# Fitting an antibody to a polar patch on a cytochrome

How does an antibody get a grip on a surface rich in glycine, serine and aspartate? Glycine has no side chain to bury, while serine and aspartate are already well served by water. A binder has to make up for the hydrogen bonds it displaces. That is the problem posed by our target, a mono/diheme cytochrome c family protein from Cellvibrionaceae.

The target sequence: MKCPAFSLSRRGFFGRCLLGALASLSLNLHAADPANGKTVYQMNCQACHQPAGAGIPGAFPPLADNANLAGNPDYIAQAIVKGVSGPLTVNGKSYNSVMPSMAHISDSDIADLVAYILSDLNGSSDLTLSEANISALR

The starting antibody Fv: VH: QVQLVQSGAEVKKPGASVKVSCKAFGYTSTAKFMHWVRQAPGQGLEWVGWINLESGRTRYAQKFQGRVTMTRDTSISTAYMELSRLRSDDTAVYYCARGIGEYSNAFASWGQGTMVTVSS VL: DIQMTQSPSSVSASVGDRVTIACQASQYIRSQLNWYQQRPGKAPQLLIYKASNLQSGVPSRFSGSGSGTDFTLTINSLQPEDFATYYCQQDLVAPFTFGGGTKLEIK

Folding the sequences together gives this model.
């Protein structure tokens, strides 16, 4: 939420804004958009993880129906921001490849991408991350 | 609000297959998934699986994997669930259901149910 | 799979009473918990989604609370039409498991 008290024509009108106590309204939110998330996926992820997150056995783990990802928005965001290396088991199959960091993707696009991966690809209900959550993972 | 109308009751012998249909009428919701849930007589609710109505992609509960197939025909707004190699413990009412929102798994709309009886 | 445990399995109460039904998940499910009412011979109906949001058309005497693993459905001022079985359901990850149900009998 923007606090209008600081924009109410007076620079010193600081002490009159008590809405913080009620307001924990936190209107500085990015509403996740899985449709944009799909576009972000197609541009940045699909070449490796394939259409609809199907993966390639032994080479690129699936991002659809992935027990490590389902219900786990923070893990997905961390994997995007920091990359993944070393041994990984996905749905009983082994992978040992490097996924490079995708830190160039904006916080808002990562939020949308996480929402797409969780909802369309893994069937998790409306789980979202804020831009602040993603920024904190960097 | 969407209405879901299912096909009629079925009586089958063990080893047979059954295909239940679920047709959507009315204002189209934004929900992308059709879910199937079953309820054996006197028992609770059990999730069977889902189909993404846009992509056709499916996910099934492990106990049905290999015996259930979910499909849809978007031209007639109809989803299907086929269960093969029927056993007596598959006797249940089978419901189709859709979520409140685009990706919600809170089932706001339910079909009337289809009784499937499996007996020798 | 996430197991959902409801208690009690049945309850008898009078019209006008307040009834609470508990649901416990075997692991953390955030607020991804839904409540359904099923009247005899009918399909289930959604009452509450995301732990505390009242579904459109549901009377305000129904409310939900909780997060994490412990959730509660409350019915204030019980009415004769509230005779039904109530189910909780987690929707965090498939399979979207249900509780065993609570049968509410009105005295």
């Amino acid at each position: 939420m923007k606090c209008p008290a600081f924009s109410l024509s007076r620079r010193g009108f600081f002490g009159r804004c008590l809405l913080g106590a009620l307001a924990s309204l936190s209107l500085n939110l990015h509403a996740a958009d899985p449709a944009n998330g799909k576009t972000v996926y197609q541009m940045n992820c699909q070449a490796c993880h394939q259409p609809a997150g199907a993966g390639i056995p032994g080479a690129f783990p699936p991002l659809a129906d992935n027990a490590n990802l389902a219900g786990n928005p923070d893990y997905i965001a961390q994997a995007i921001v920091k990359g993944v290396s070393g041994p990984l088991t996905v749905n009983g199959k082994s992978y040992n490849s490097v996924m490079p960091s995708m830190a160039h993707i904006s916080d808002s696009d990562i939020a949308d991408l996480v929402a797409y991966i969780l909802s369309d690809l893994n069937g998790s209900s409306d789980l979202t991350l804020s831009e602040a959550n993603i920024s904190a993972l960097r | 609000q969407v209405q879901l109308v299912q096909s009629g009751a079925e009586v089958k012998k063990p080893g047979a297959s059954v295909k239940v249909s679920c047709k959507a009428f009315g204002y189209t919701s934004t929900a992308k998934f059709m879910h199937w849930v079953r309820q054996a007589p006197g028992q609770g609710l059990e999730w069977v699986g889902w189909i993404n109505l846009e992509s056709g992609r499916t996910r099934y509960a492990q106990k049905f994997q290999g015996r259930v197939t979910m499909t849809r025909d978007t031209s007639i707004s109809t989803a299907y669930m086929e269960l093969s190699r029927l056993r007596s413990d598959d006797t249940a009412v089978y419901y189709c259901a859709r979520g409140i929102g685009e990706y919600s798994n809170a089932f706001a709309s339910w079909g009337q149910g289809t009784m499937v009886t499996v007996s020798s | 799979d996430i197991q959902m445990t409801q208690s009690p399995s049945s309850v008898s109460a009078s019209v006008g009473d307040r009834v609470t039904i508990a649901c416990q998940a075997s692991q953390y499910i955030r607020s991804q918990l839904n409540w359904y009412q099923q009247r005899p011979g009918k399909a289930p109906q959604l009452l509450i989604y995301k732990a505390s949001n009242l579904q459109s058309g549901v009377p305000s005497r129904f409310s939900g609370s909780g997060s994490g693993t412990d959730f509660t459905l409350t019915i204030n001022s019980l009415q004769p039409e509230d005779f039904a079985t109530y189910y909780c359901q987690q929707d965090l990850v498939a399979p979207f498991t249900f509780g065993g149900g609570t049968k509410l009998e009105i005295k």

All structures and binding effects here are model predictions, so experiments might tell a different story. H: and L: mark the binder's heavy and light chains, and residues without a prefix belong to the target. Numbering runs sequentially along each chain.

At the start, H:Trp50, H:Asn105, L:Gln32, L:Asp91 and L:Leu92 gather around the target loop from Gly123 to Leu127. H:Tyr103 lies against the neighboring helices, H:Arg57 pairs with Asp65, and L:Val93 and L:Arg30 rest on Ala70 and Pro73. This is our first running best.

## Design 1

Predicted affinity after H:Ser104→Tyr/L:Lys50→Asn stands below that of the running best. H:Ser104, in CDR-H3, only grazes Ser125 and Asp126, and L:Lys50, in CDR-L2, just reaches Asp126. The variant cannot be placed reliably, so its contacts are unknown. A ring may crowd the loop, or a positive charge near the aspartate may be missed. We keep the starting design.

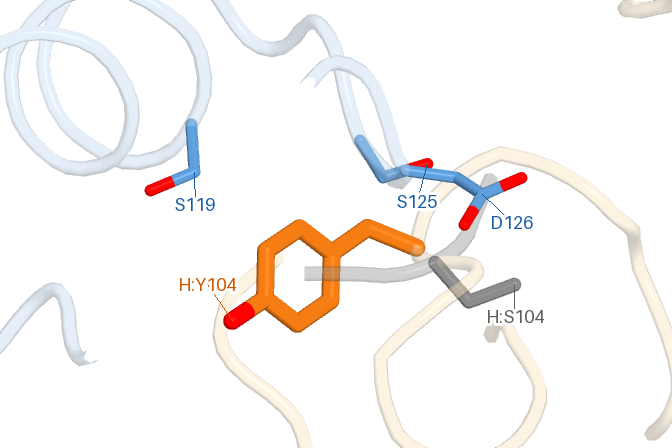
H:Ser104→Tyr near Ser119, Ser125 and Asp126, with the old side chain gray, the new one orange and target residues blue. The close-ups each come from a single predicted structure, whose polar contacts are dashed; only those that persist from model to model count as bonds in the text.

## Design 2

With H:Phe33→Ser/H:Asn105→Leu, binding is expected to decrease sharply relative to the running best. H:Phe33, in CDR-H1, merely brushes Ser119, but H:Asn105, in CDR-H3, hydrogen-bonds to Ser125 and the Gly123 backbone. Leucine is similar in size and has no polar side-chain group. That is a plausible cause, although the mutations come together and the new pose is uncertain. Neither is kept.

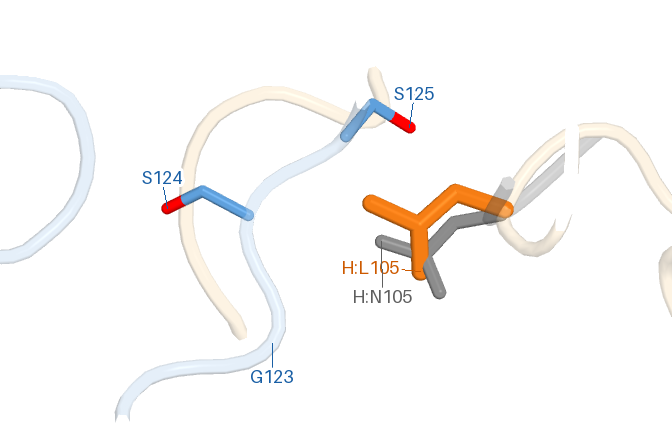
H:Asn105→Leu laid onto the earlier pose, beside Gly123, Ser124 and Ser125.

## Design 3

Under L:Arg30→Lys, the modelled affinity moves downward. The arginine, in CDR-L1, leans on Pro73, and with lysine no dependable pose emerges. Both carry a positive charge, so charge alone seems insufficient. Perhaps the flat guanidinium group covers a proline ring better than lysine's narrow tip can. Arginine stays.

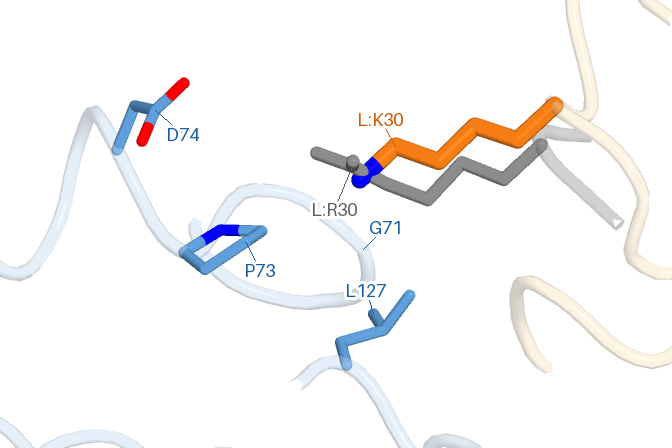
L:Arg30→Lys beside Gly71, Pro73, Asp74 and Leu127.

## Design 4

As a result of L:Leu92→Asn, much predicted affinity is lost. This CDR-L3 leucine nestles against Gly71 and Leu127 while its backbone hydrogen-bonds to Ser124. The variant's placement is unresolved, but asparagine could offer the same backbone bond, so we can infer that the nonpolar side chain matters. We retain leucine.

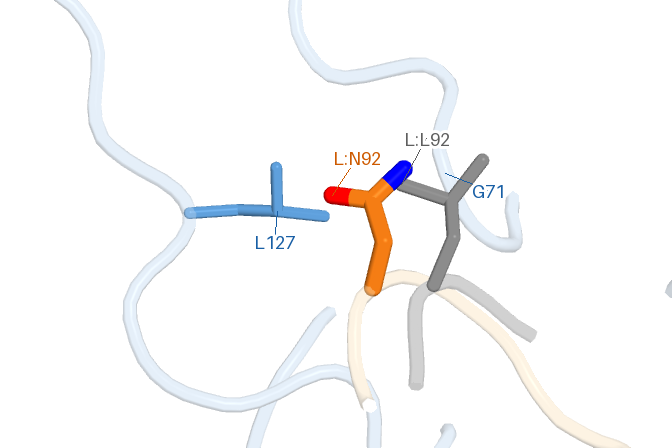
L:Leu92→Asn with Gly71 and Leu127.

## Design 5

Computed affinity after L:Phe96→His stands above that of the running best. The CDR-L3 phenylalanine makes only glancing contact with Gly123, whereas histidine hydrogen-bonds to its backbone. Glycine leaves its peptide groups accessible, and a compact polar ring seems well suited to meet them.

Elsewhere, H:Phe33 takes over from H:Tyr103 against Ser119, H:Arg57 reaches Ala64, and H:Glu54 approaches the like charge of Asp120. The gain belongs to this single mutation, though perhaps not wholly to its new bond. This becomes the running best.

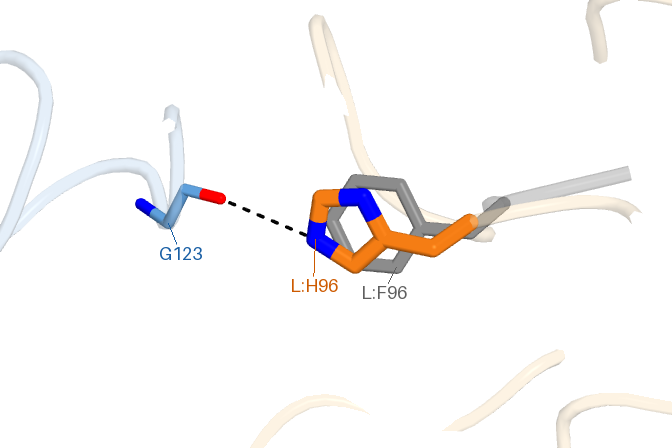
L:Phe96→His next to Gly123.

## Design 6

Once we make H:Arg57→Lys/H:Ser104→Gln/L:Gln32→Tyr, binding is expected to decrease greatly. In the running best, H:Arg57 of CDR-H2 touches Ala64 and forms a salt bridge with Asp65. H:Ser104 skims Ser125, and L:Gln32 of CDR-L1 hydrogen-bonds to that serine's backbone. Lysine might alter the salt bridge, and the larger side chains might crowd the loop, but without a trustworthy pose we cannot tell. All are dropped.

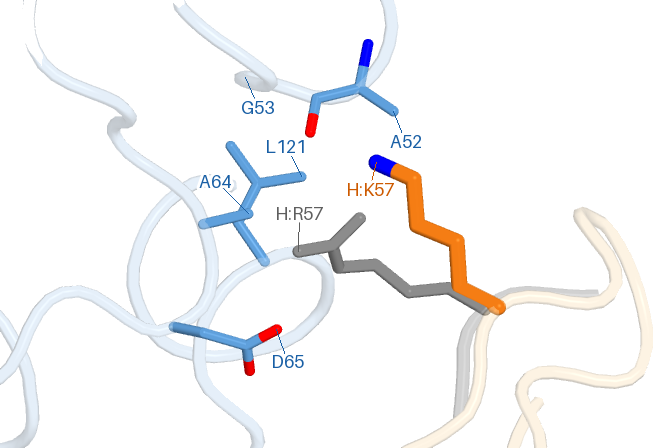
H:Arg57→Lys laid onto the earlier pose, near Ala64, Asp65 and Leu121.

## Design 7

Under H:Thr58→Gln/H:Ala106→Met, predicted affinity moves downward. H:Thr58, in CDR-H2, has a faint contact with Asp65, and glutamine finds no lasting partner. Position H:106, in CDR-H3, has no consistent target contact before or after. Yet the pose shifts: H:Arg57 leaves Ala64, and L:Arg30 loses a salt bridge it makes with Asp74 in the running best. The effect therefore looks indirect, and we keep neither mutation.

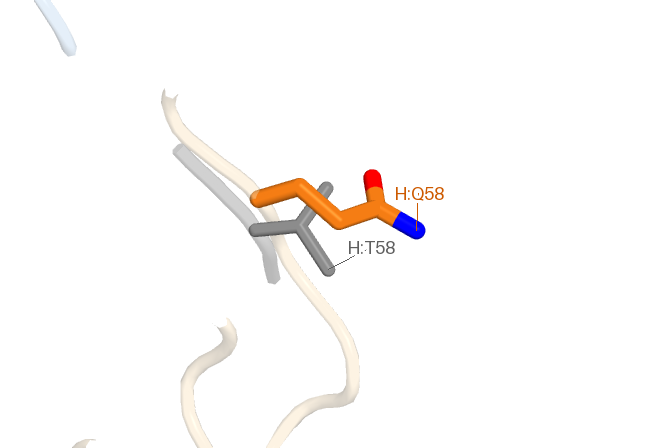
H:Thr58→Gln, with no target residue close enough to be drawn.

## Design 8

As a result of H:Lys32→Tyr/H:Phe107→Leu/L:His96→Met, modelled affinity is lost. H:Lys32, in CDR-H1, lies against Asp120 in a salt bridge, while tyrosine fails to engage the target. Methionine at L:96 trades the hydrogen bond to Gly123 for a marginal contact. Position H:107 has no stable contact either way. H:Tyr103 gains packing against Ser119 and Asp120, apparently too little to repay the missing polar interactions. The running best stands.

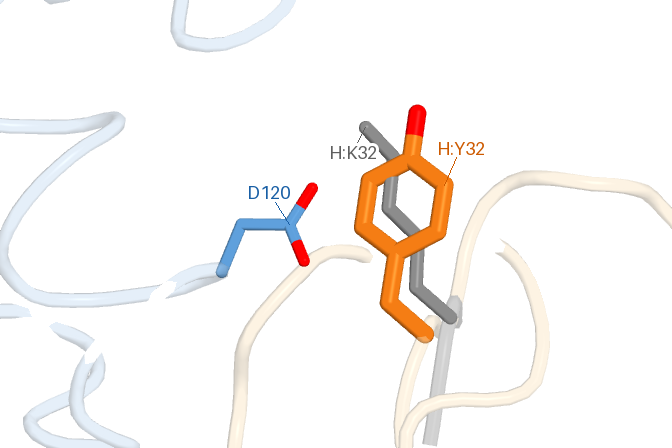
H:Lys32→Tyr beside Asp120.

## Design 9

Predicted affinity after H:Asn105→His/L:Arg30→Tyr stands above that of the running best. Tyrosine preserves arginine's contacts with Pro73 and Leu127, and replaces the Asp74 salt bridge with packing and a hydrogen bond. Think back to lysine here: a flat group with a polar edge may count for more than charge.

H:His105 keeps the bond to the Gly123 backbone but gives up those to Ser125, which gains one from L:Gln32. Around Ser119 and Asp120, H:Tyr103 settles in, while the H:Lys32 salt bridge, the H:Phe33 contact and the close approach of H:Glu54 disappear. We cannot credit either mutation alone, and both go forward.

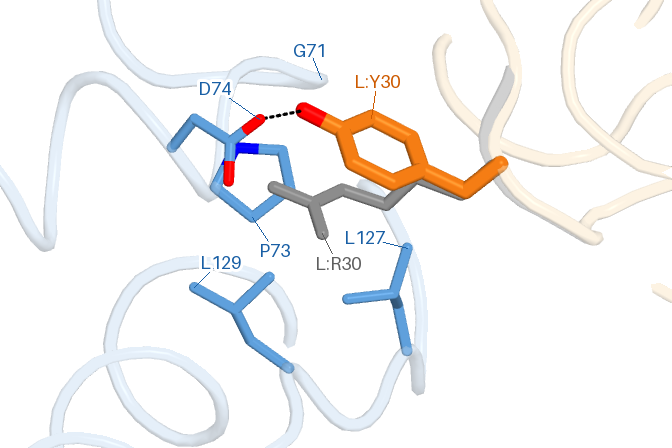
L:Arg30→Tyr near Pro73, Asp74 and Leu127, with the old binder laid onto the new pose.

## Design 10

With H:Tyr103→Gln/L:His96→Tyr, binding is expected to decrease steeply. H:Tyr103, in CDR-H3, covers Ser119 and Asp120 and hydrogen-bonds to the latter, while L:His96 now only brushes Ser124. The variant yields no convincing arrangement. Glutamine may lack the breadth of the lost ring, or tyrosine may be too large for L:96. We discard both.

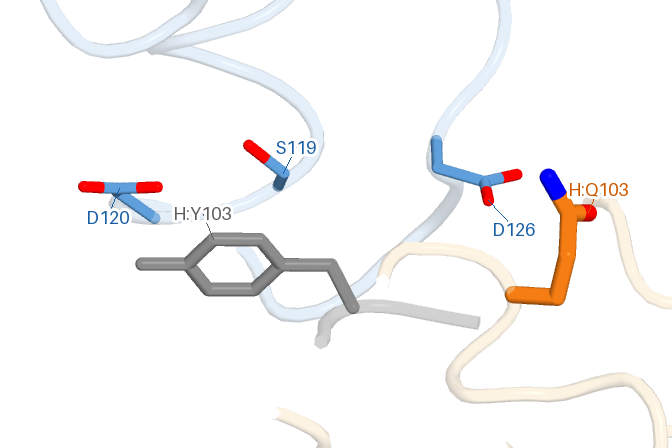
H:Tyr103→Gln laid onto the earlier pose, with Ser119, Asp120 and Asp126.

## Design 11

Under H:Tyr103→Phe/L:Leu92→His, computed affinity moves downward. Phenylalanine still covers Ser119 and Asp120 and also reaches Pro34, but has no hydroxyl to bond with Asp120. L:His92 retains leucine's contacts with Gly71 and Ser124 and adds a hydrogen bond to the Gly71 backbone.

Meanwhile, H:Lys32 regains its salt bridge and H:His105 closes against Gly123 and Ser124. On the other side of the ledger, H:Arg59 loses a salt bridge with Asp65, L:Tyr30 its packing with Asp74, and L:Gln32 its bond to Ser125. Such mixed changes give no clear explanation. Neither mutation is kept.

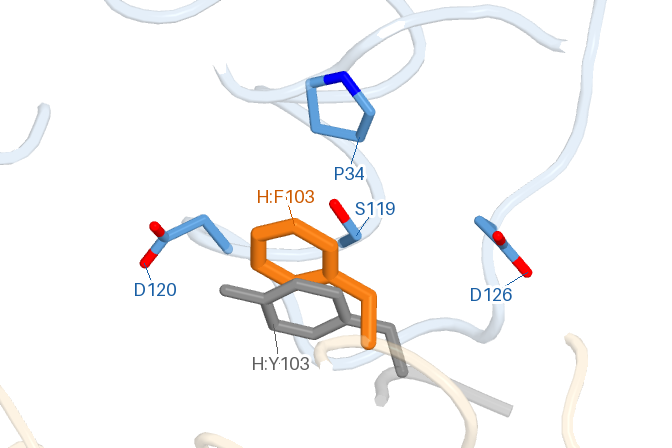
H:Tyr103→Phe among Pro34, Ser119, Asp120 and Asp126.

## Design 12

As a result of H:Arg59→Ile/L:Val93→Ile, a great deal of predicted affinity is lost. In CDR-L3, isoleucine rests on Ala70 and Gly71 just as valine does. In CDR-H2, isoleucine removes the salt bridge with Asp65 and offers no contact in return. L:Lys50 also loses its bond to the Asp126 backbone, while H:Tyr103 gains contact with that residue. The missing charge pair is the likeliest cause, though it is not tested alone. The running best is unchanged.

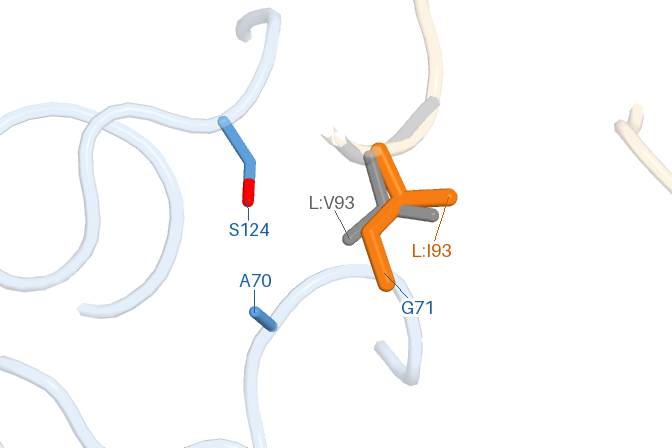
L:Val93→Ile beside Ala70, Gly71 and Ser124.

## Design 13

Modelled affinity after H:Trp50→Ser/L:Tyr30→Leu/L:Val93→Ser stands far below that of the running best. Beforehand, H:Trp50 of CDR-H2 covers Gly123, L:Tyr30 spans Pro73, Asp74 and Leu127, and L:Val93 meets Ala70 and Gly71. Every replacement is smaller, and leucine cannot reproduce tyrosine's hydrogen bond to Asp74. Lost surface is a reasonable guess, but the new pose is too uncertain to confirm it. None goes forward.

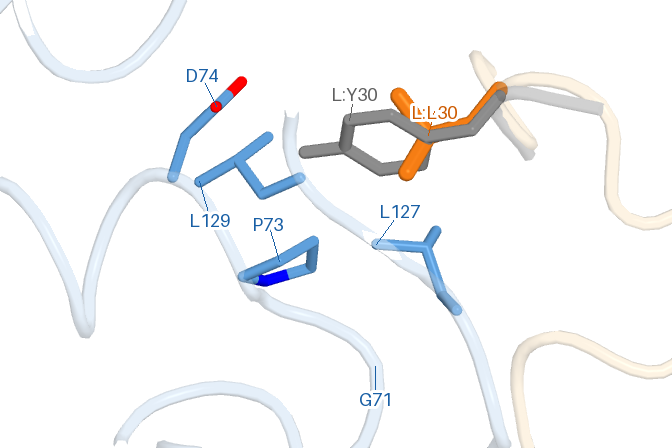
L:Tyr30→Leu laid onto the earlier pose, near Pro73, Asp74 and Leu127.

## Design 14

Once we make H:Ser29→Phe/H:Ser55→Thr/H:His105→Thr, binding is expected to increase relative to the running best. Neither H:29 in CDR-H1 nor H:55 in CDR-H2 holds a target contact before or after. At H:105, histidine's bond to Gly123 gives way to packing against Ser124 and hydrogen bonds with Ser125, involving both side chains and backbones.

H:Tyr103 moves its packing from Asp120 to Asp126, where the backbones also pair. H:Phe33 takes up Asp120, and L:Gln32 releases Ser125. Threonine's short, hydroxyl-bearing side chain plausibly lets CDR-H3 fit the loop closely, although the other mutations may contribute indirectly. All three are kept.

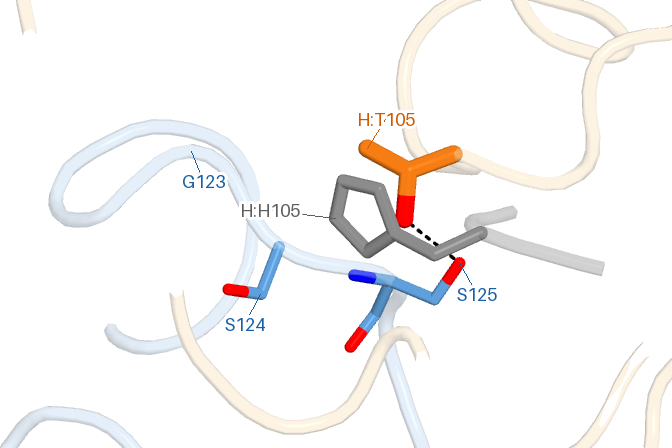
H:His105→Thr with Gly123, Ser124 and Ser125.

## What this target asks of a binder

Design 14 is the overall best, with a confidently modelled interface and predicted binding far stronger than at the start. It carries H:Ser29→Phe/H:Ser55→Thr/H:Asn105→Thr/L:Arg30→Tyr/L:Phe96→His.

Its sequence: VH: QVQLVQSGAEVKKPGASVKVSCKAFGYTFTAKFMHWVRQAPGQGLEWVGWINLETGRTRYAQKFQGRVTMTRDTSISTAYMELSRLRSDDTAVYYCARGIGEYSTAFASWGQGTMVTVSS VL: DIQMTQSPSSVSASVGDRVTIACQASQYIYSQLNWYQQRPGKAPQLLIYKASNLQSGVPSRFSGSGSGTDFTLTINSLQPEDFATYYCQQDLVAPHTFGGGTKLEIK

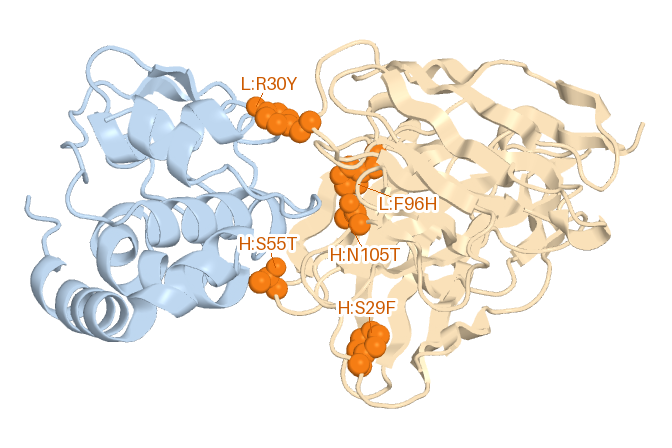
The whole final complex, with the target pale blue, the binder pale orange and side chains that differ from the start as orange spheres.

The predictions favor compact hydrogen-bonding side chains facing Gly123 through Ser125: histidine at L:96, the only gain isolated to one mutation, and threonine at H:105, alongside the unvaried L:Asp91. Around them, they favor broad rings with polar groups, namely H:Trp50 on Gly123, H:Tyr103 across Pro34, Ser119 and Asp126, and L:Tyr30 on Pro73 and Leu127 with a bond to Asp74. Nonpolar L:Leu92 and L:Val93 cover the Ala70 and Gly71 patch. Positive charges at H:Arg59, H:Lys32 and L:Lys50 meet Asp65, Asp120 and Asp126, respectively.

The predictions speak most directly against asparagine at L:92 and lysine at L:30. More tentatively, because those mutations come in groups, they disfavor enlarging H:Ser104, putting a nonpolar side chain at H:105, removing the polar rings, or stripping away the charges that face the target's aspartates.